The starting design was a helical minibinder of 83 residues with no reliably predicted way of sitting on its target, a trimeric autotransporter adhesin YadA-like C-terminal membrane anchor domain-containing protein from Vibrio breoganii.

Target sequence, possibly a single domain: MENKANLERQDVQVKANARAANANSQGVTENANHSLENRAMVERNEATLAEHKHTLDAHTQTLRNQQKQVANANDHATHAEAMAQQNRAMVEQNSEKVAQNSADLQDLREDFEQMAKNVDGAYAESAAFAGLVDPYGVGKFAVTAAVGYHGDAQAVAVGVGERFTENFTAKLGGAYDTATESMSAYAGVGYEF

Starting binder: NNLSKKERKELKRQAKRKERKRKRYKKQKPNAKKQHEAIMAILRALLQLAPGNPKAQGGILKMMEIATAVHDAYIKFLEKKIA

Predicted structure:
């Protein structure tokens, strides 16, 4: 009686162990499949990381080149700004020189205009002198006057003279002109053979 | 003091013109003296060449008197213009 009940309990336990062994075998197979999948993912991730490393190294090189380009551009901008400041100072200096030259040209024009007036006055005085009449009568003291014109200038001349003999005459005179407001003088002698 | 820039430039230009005119008259004064000395030298030489002719001597002396009077008046005129 004990041997039959013991054999039945052993049969139930053998079947339970067989089910547990089957379940364990399925779990080992599932784990093996998961391990293969994990290995495949690790290999893909390693390949992706290698590509990312290559891309990062290329980007690092590009950034270094761009940093050099920015430094060079900054140096050129600094130099161009310094030259622009220098050019501004030169433009201001040239503007002052142009203003001074303009003033000097205006002064020179006024000096030229005054010289032209002086020439007109001199010609007017010379014309007035040429208009003075020589003494006619022997032994008589003569006073003479004349006017002269040239351009905008007028001149008045006054002369005195005497014909001392039939052969000998002396005279002197002065003229004033309106252009220069100044006077000139002459003296002359003549002998007739 | 409240003159515009343009007004100050015109006043400066007027002063410059006035000074140029004064410098011109200053040059005329010594020239007028040299000219008078030359005229008087000629008239004195004529007096030396006219001995024995009282009319000629009288006329020459009259010319010297007139030339001196005109010269003195012109020097006074120039001195006024320079002042």
């Amino acid at each position: 009686m004990e041997n039959k009940a013991n054999l039945e309990r052993q049969d139930v336990q053998v079947k339970a162990n067989a089910r547990a062994a089957n379940a364990n075998s399925q779990g080992v197979t599932e784990n093996a499949n998961h391990s293969l999948e994990n290995r495949a993912m690790v290999e893909r991730n390693e390949a992706t990381l290698a590509e990312h490393k290559h891309t990062l190294d290329a980007h690092t090189q590009t950034l270094r080149n761009q940093q050099k380009q920015v430094a060079n551009a900054n140096d050129h901008a600094t130099h161009a700004e310094a030259m622009a400041q220098q050019n501004r100072a030169m433009v201001e200096q040239n503007s002052e020189k142009v203003a001074q030259n303009s003033a000097d040209l205006q002064d020179l024009r006024e000096d030229f205009e005054q010289m032209a007036k002086n020439v007109d006055g001199a010609y007017a005085e010379s014309a007035a002198f040429a208009g003075l009449v020589d003494p006619y009568g022997v032994g008589k003291f003569a006073v003479t006057a004349a006017v002269g014109y040239h351009g905008d200038a007028q001149a008045v001349a006054v002369g005195v003279g005497e014909r001392f003999t039939e052969n000998f005459t002396a005279k002197l005179g002065g003229a004033y002109d309106t252009a220069t407001e100044s006077m000139s003088a002459y003296a002359g002698v003549g002998y007739e053979f | 003091n409240n003159l515009s820039k343009k007004e100050r430039k015109e006043l400066k230009r007027q002063a410059k013109r006035k000074e140029r005119k004064r410098k011109r008259y200053k040059k005329q004064k010594p020239n007028a003296k040299k000219q008078h000395e030359a005229i008087m030298a000629i008239l004195r030489a004529l007096l030396q060449l006219a001995p024995g002719n009282p009319k000629a001597q009288g006329g020459i002396l009259k010319m010297m008197e007139i030339a001196t009077a005109v010269h003195d008046a012109y020097i006074k005129f120039l001195e006024k213009k320079i002042a």

All structures and binding effects here were computed, not measured. Each variant was built on and compared with the best design so far, called the reference, and swaps were always in the binder.

Isoleucine in place of Arg17, with arginine in place of Lys21, presumably made the binder inferior to the starting design. Both lay in the first helix. Neither design had a dependable pose, so contacts could not explain the decline.

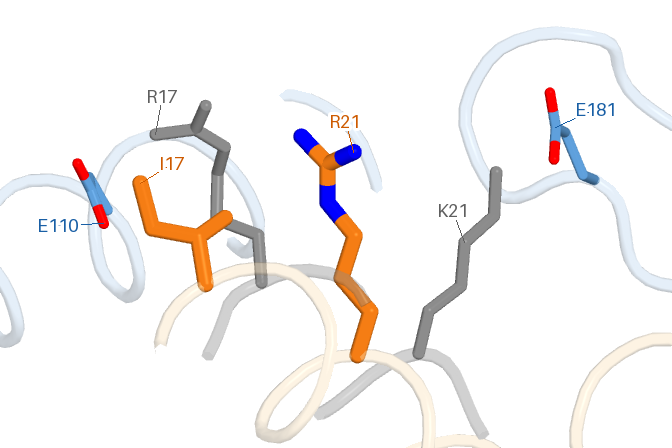
Ile17 and Arg21 with target Glu110 and Glu181, showing old side chains in gray, new ones in orange and target residues in blue. The close-ups each come from a single predicted structure, whose polar contacts are dashed; the text goes by what most predictions agree on, which may be fewer bonds.

Carrying lysine in place of Arg17, the modelled complex appeared about as stable as the reference. The swap preserved the positive charge and left the pose unresolved. The starting design remained the reference.

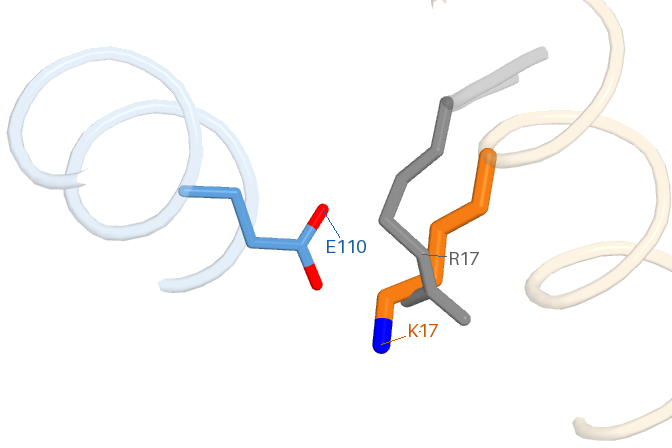
Lysine in place of Arg17, with target Glu110.

In the model, tyrosine in place of Gln28 and threonine in place of Gly59 left the binder far better at binding. A credible pose emerged. Tyr28, in the first helix, rested against target Ser182. Thr59, in the second, met target Phe141, Glu162 and Phe164 and hydrogen-bonded to the glutamate. Threonine offers a methyl for aromatic rings and a hydroxyl for polar partners, where glycine has neither, although the swaps' contributions could not be separated. This variant became the reference.

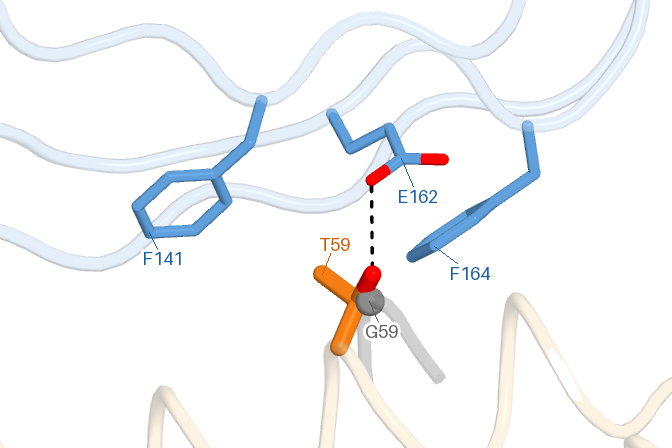
Threonine in place of Gly59, with target Phe141, Glu162 and Phe164.

The sequence with tryptophan in place of Lys62 was predicted to bind more loosely. Both side chains lay against target Phe141 from the second helix, so the large ring found no new partner. Its bulk or the lost charge may have been the cost. Lys62 stayed.

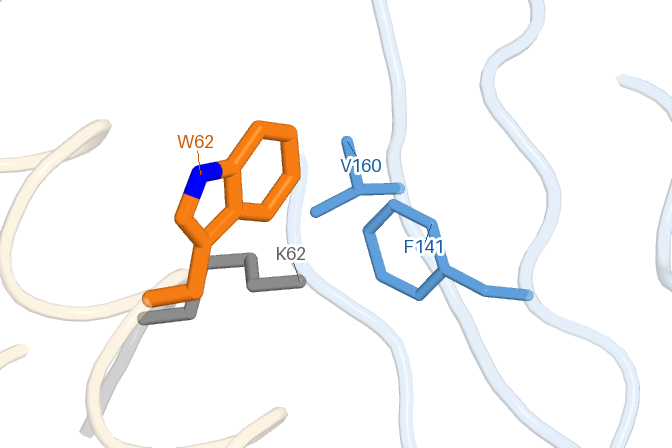
Tryptophan in place of Lys62, with target Phe141 and Val160.

With tyrosine in place of Arg24, arginine in place of Tyr25 and leucine in place of Met63, predicted binding was much weaker. In the reference, Arg24 had touched target Gln114, Tyr25 had hydrogen-bonded to target Glu181, and Met63 had covered target Phe141, Val160 and Gly161. The variant lost its defined pose and was dropped, with no single swap identifiable as the cause.

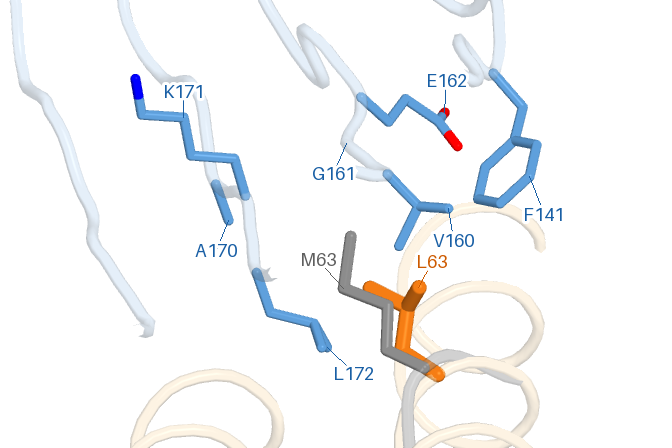
Leucine in place of Met63, with target Phe141, Val160 to Glu162 and Ala170 to Leu172.

Given serine in place of Lys55 and histidine in place of Lys62, the binder was expected to bind far worse. Lys55, in the second helix, had hydrogen-bonded to the backbone of target loop residue Gly139, while Lys62 had leaned on target Phe141. The shorter replacements perhaps fell short of these partners. No reliable pose survived, and both lysines stayed.

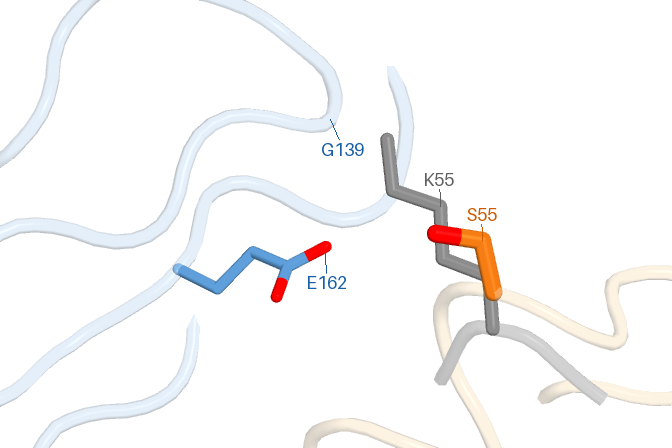
Serine in place of Lys55, with target Gly139 and Glu162.

Phenylalanine in place of Arg20, lysine in place of Arg24 and threonine in place of Ala67 presumably made the binder far inferior to the reference. Arg20 had formed salt bridges with Glu110 and Asp111 on a target helix, which phenylalanine cannot do. That was a plausible cause, but Arg24's contact with target Gln114 and Ala67's faint one with target Leu172 were also at stake. The pose became uncertain and nothing was kept.

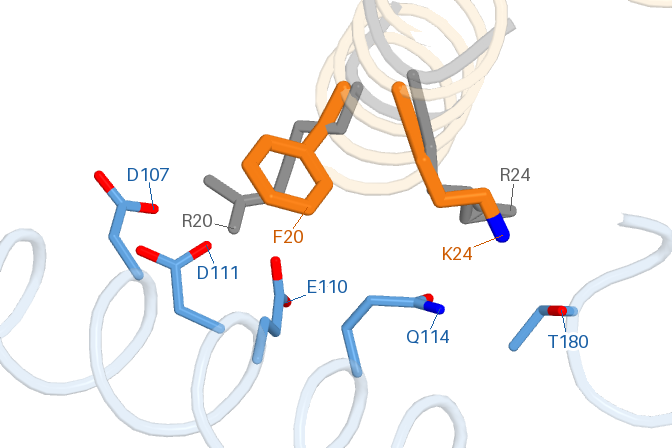
Phe20 and Lys24 laid onto the reference pose, with target Asp107, Glu110, Asp111, Gln114 and Thr180.

Carrying phenylalanine in place of Tyr28, isoleucine in place of Gln35 and valine in place of Met63, the modelled complex appeared much less stable. Tyr28 had rested on target Ser182, and Gln35 had grazed target Met183 and Ser184. The variant was discarded without a trustworthy pose. Another branched replacement for Met63 had accompanied a collapse, hinting that methionine's flexible reach mattered, though neither test isolated it.

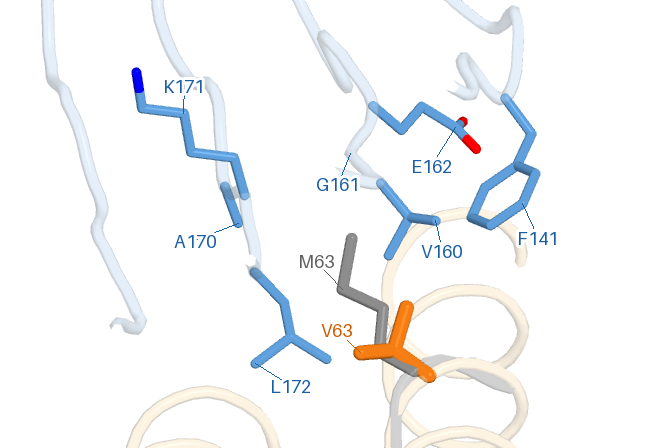
Valine in place of Met63, laid onto the reference pose, with target Phe141, Val160 to Glu162 and Ala170 to Leu172.

In the model, alanine in place of Leu46 and threonine in place of Ala69 left the binder better at binding. Leu46, in the first helix, had touched target Phe168 and Val189, and alanine kept only Val189. Position 69 made no lasting target contact either way. Binder Leu49 now reached Phe168 and Ala67 settled onto target Leu172, while Lys62 and Met63 left target Phe141. The smaller residue may have let the helices reseat. Both swaps entered the reference.

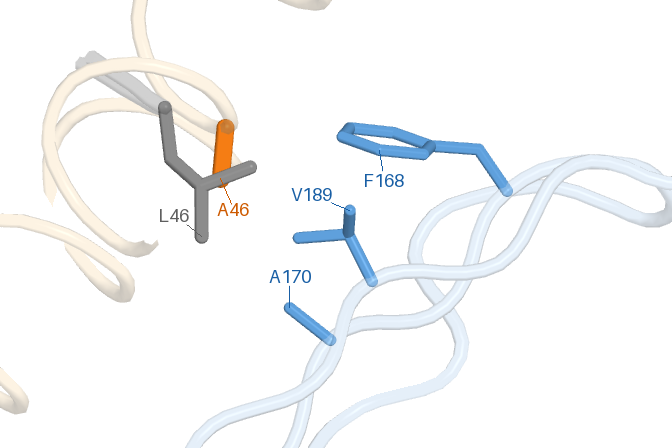
Alanine in place of Leu46, with target Phe168, Ala170 and Val189.

The sequence with valine in place of Tyr74 was predicted to bind far more loosely. From the second helix, tyrosine had lain over target Ser182 and Met183 and hydrogen-bonded to the latter's backbone. Valine, short and lacking a hydroxyl, only brushed Met183. The first helix's contacts shifted too: Arg17 gained a salt bridge to target Asp107, but Lys16 lost its own, and Arg20 lost one to target Glu110. Tyr74 was retained.

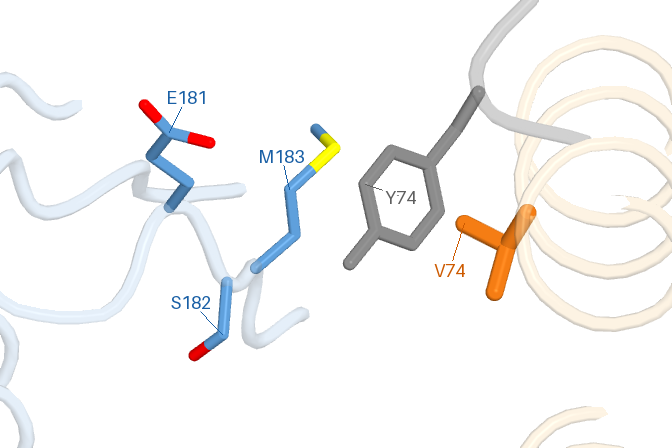
Valine in place of Tyr74, with target Glu181, Ser182 and Met183.

With threonine in place of Tyr28, leucine in place of Ile39 and phenylalanine in place of Ala50, predicted binding was much weaker. Tyr28 had been hydrogen-bonding to the backbone of target Thr180, Ile39 had lain along target Ala185 to Ala187, and Ala50, in the binder's loop, had skimmed target Phe168. Lost reach at 28 or crowding at 50 might explain why no clear pose remained. The reference stood.

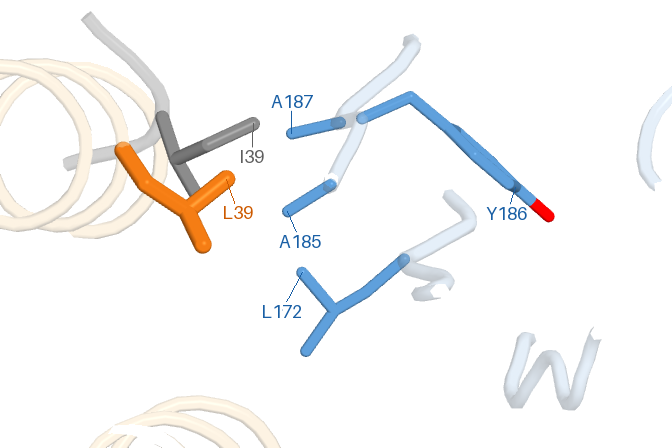
Leucine in place of Ile39, with target Leu172, Ala185, Tyr186 and Ala187.

Given methionine in place of Leu49, the binder was expected to bind better. This first-helix position kept its contact with target Phe168 and added target Val189. The longer, unbranched side chain probably spanned these hydrophobic strand residues more easily. Met49 was carried forward.

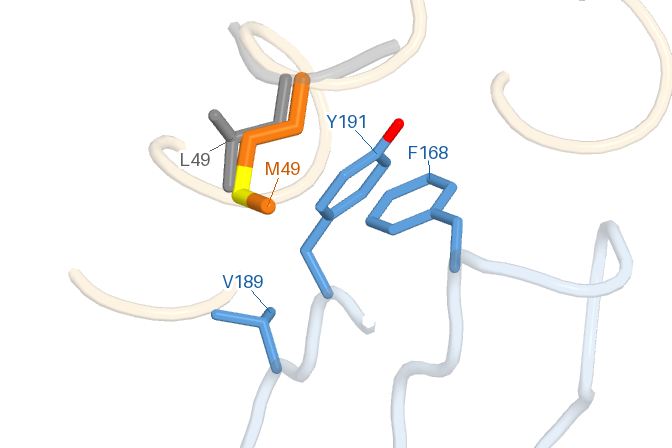
Methionine in place of Leu49, with target Phe168, Val189 and Tyr191.

Valine in place of Ile39, threonine in place of Ile42 and histidine in place of Lys55 presumably made the binder superior to the reference. Val39 still covered target Ala185 to Ala187, while Thr42 kept target Ala187 but gave up Gly188. His55 traded the bond to target Gly139 for packing and a hydrogen bond with target Glu162. The new pairing may have helped, as may smaller side chains against a flat strand surface. All three joined the reference.

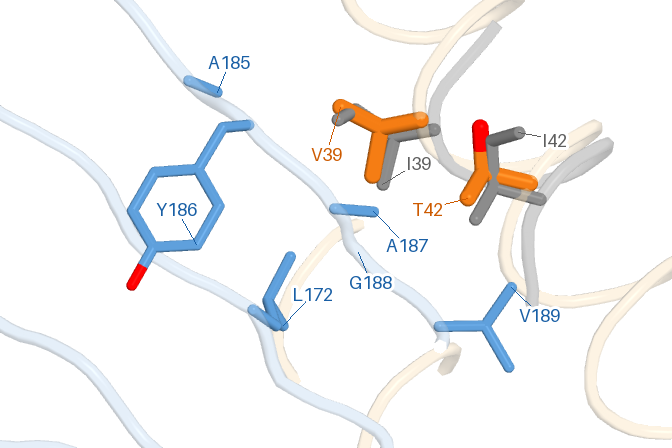
Val39 and Thr42 with target Leu172 and Ala185 to Val189.

Carrying glutamine in place of Arg13 and glycine in place of Ala67, the modelled complex appeared about as stable as the reference. Position 13 stayed peripheral, brushing target Glu110 instead of Gln106. Glycine loosened the contact with target Leu172, but binder Leu43 picked up that residue and Met63 gained target Phe141 and Gly161, possibly compensating. Neither swap was adopted.

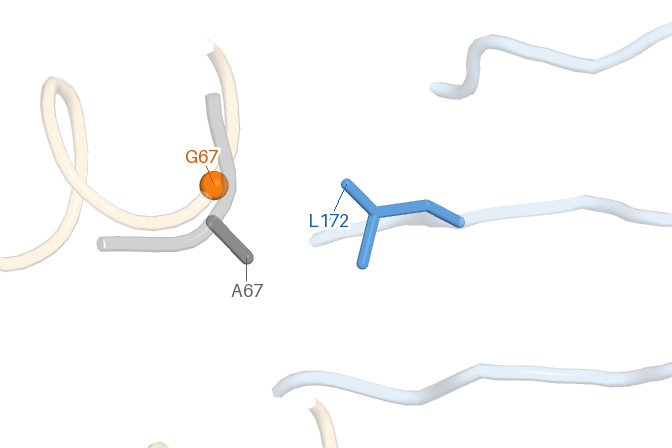
Glycine in place of Ala67, with target Leu172.

In the model, glutamate in place of both Arg20 and Tyr74 left the binder worse at binding. Arg20's salt bridges to target Asp107, Glu110 and Asp111 vanished, as expected for an acid facing acids. Glu74 still touched target Met183 but lost tyrosine's hydrogen bonds to the backbone of target Glu181 and Met183. The contacts did not explain why this cost less than valine at 74 had. The reference was unchanged.

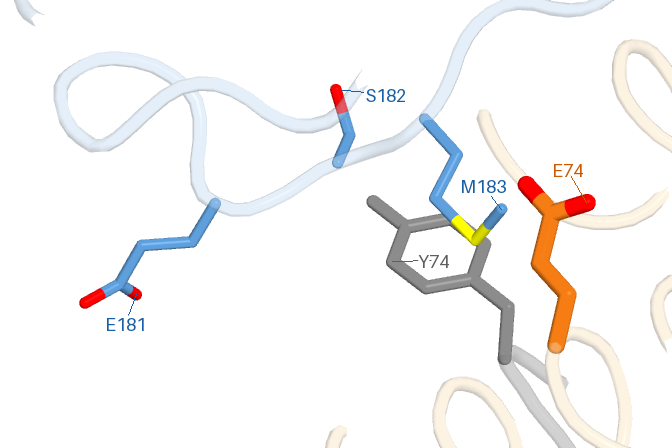
Glutamate in place of Tyr74, with target Glu181, Ser182 and Met183.

The best design therefore carried Tyr28, Val39, Thr42, Ala46, Met49, His55, Thr59 and Thr69. It had a confidently modelled interface and was predicted to bind far better than the start.

Final binder: NNLSKKERKELKRQAKRKERKRKRYKKYKPNAKKQHEAVMATLRAALQMAPGNPHAQGTILKMMEIATTVHDAYIKFLEKKIA

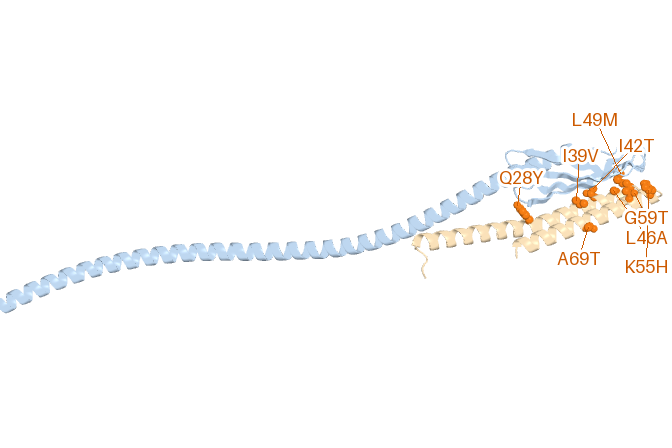
The final complex, with the target pale blue, the binder pale orange and side chains differing from the start as orange spheres.

The predictions favored a binder with positive side chains at 16 and 20 facing the target's acidic Asp107, Glu110 and Asp111, and tyrosines at 25, 28 and 74 hydrogen-bonding along target Thr180 to Met183. Compact residues at 39, 42 and 46 suited the target strand from Ala185 to Val189, with methionine at 49 spanning target Phe168 and Val189. On the second helix, they favored histidine at 55 for target Glu162, threonine at 59 against target Phe141 and Phe164, and methionine at 63 over target Ala170 to Leu172.

Single swaps supported Met49 and argued against valine at 74 and tryptophan at 62. On the weaker evidence of combined swaps, the predictions also disfavored removing the positive charge at 20, replacing Tyr28 or putting branched side chains at 63.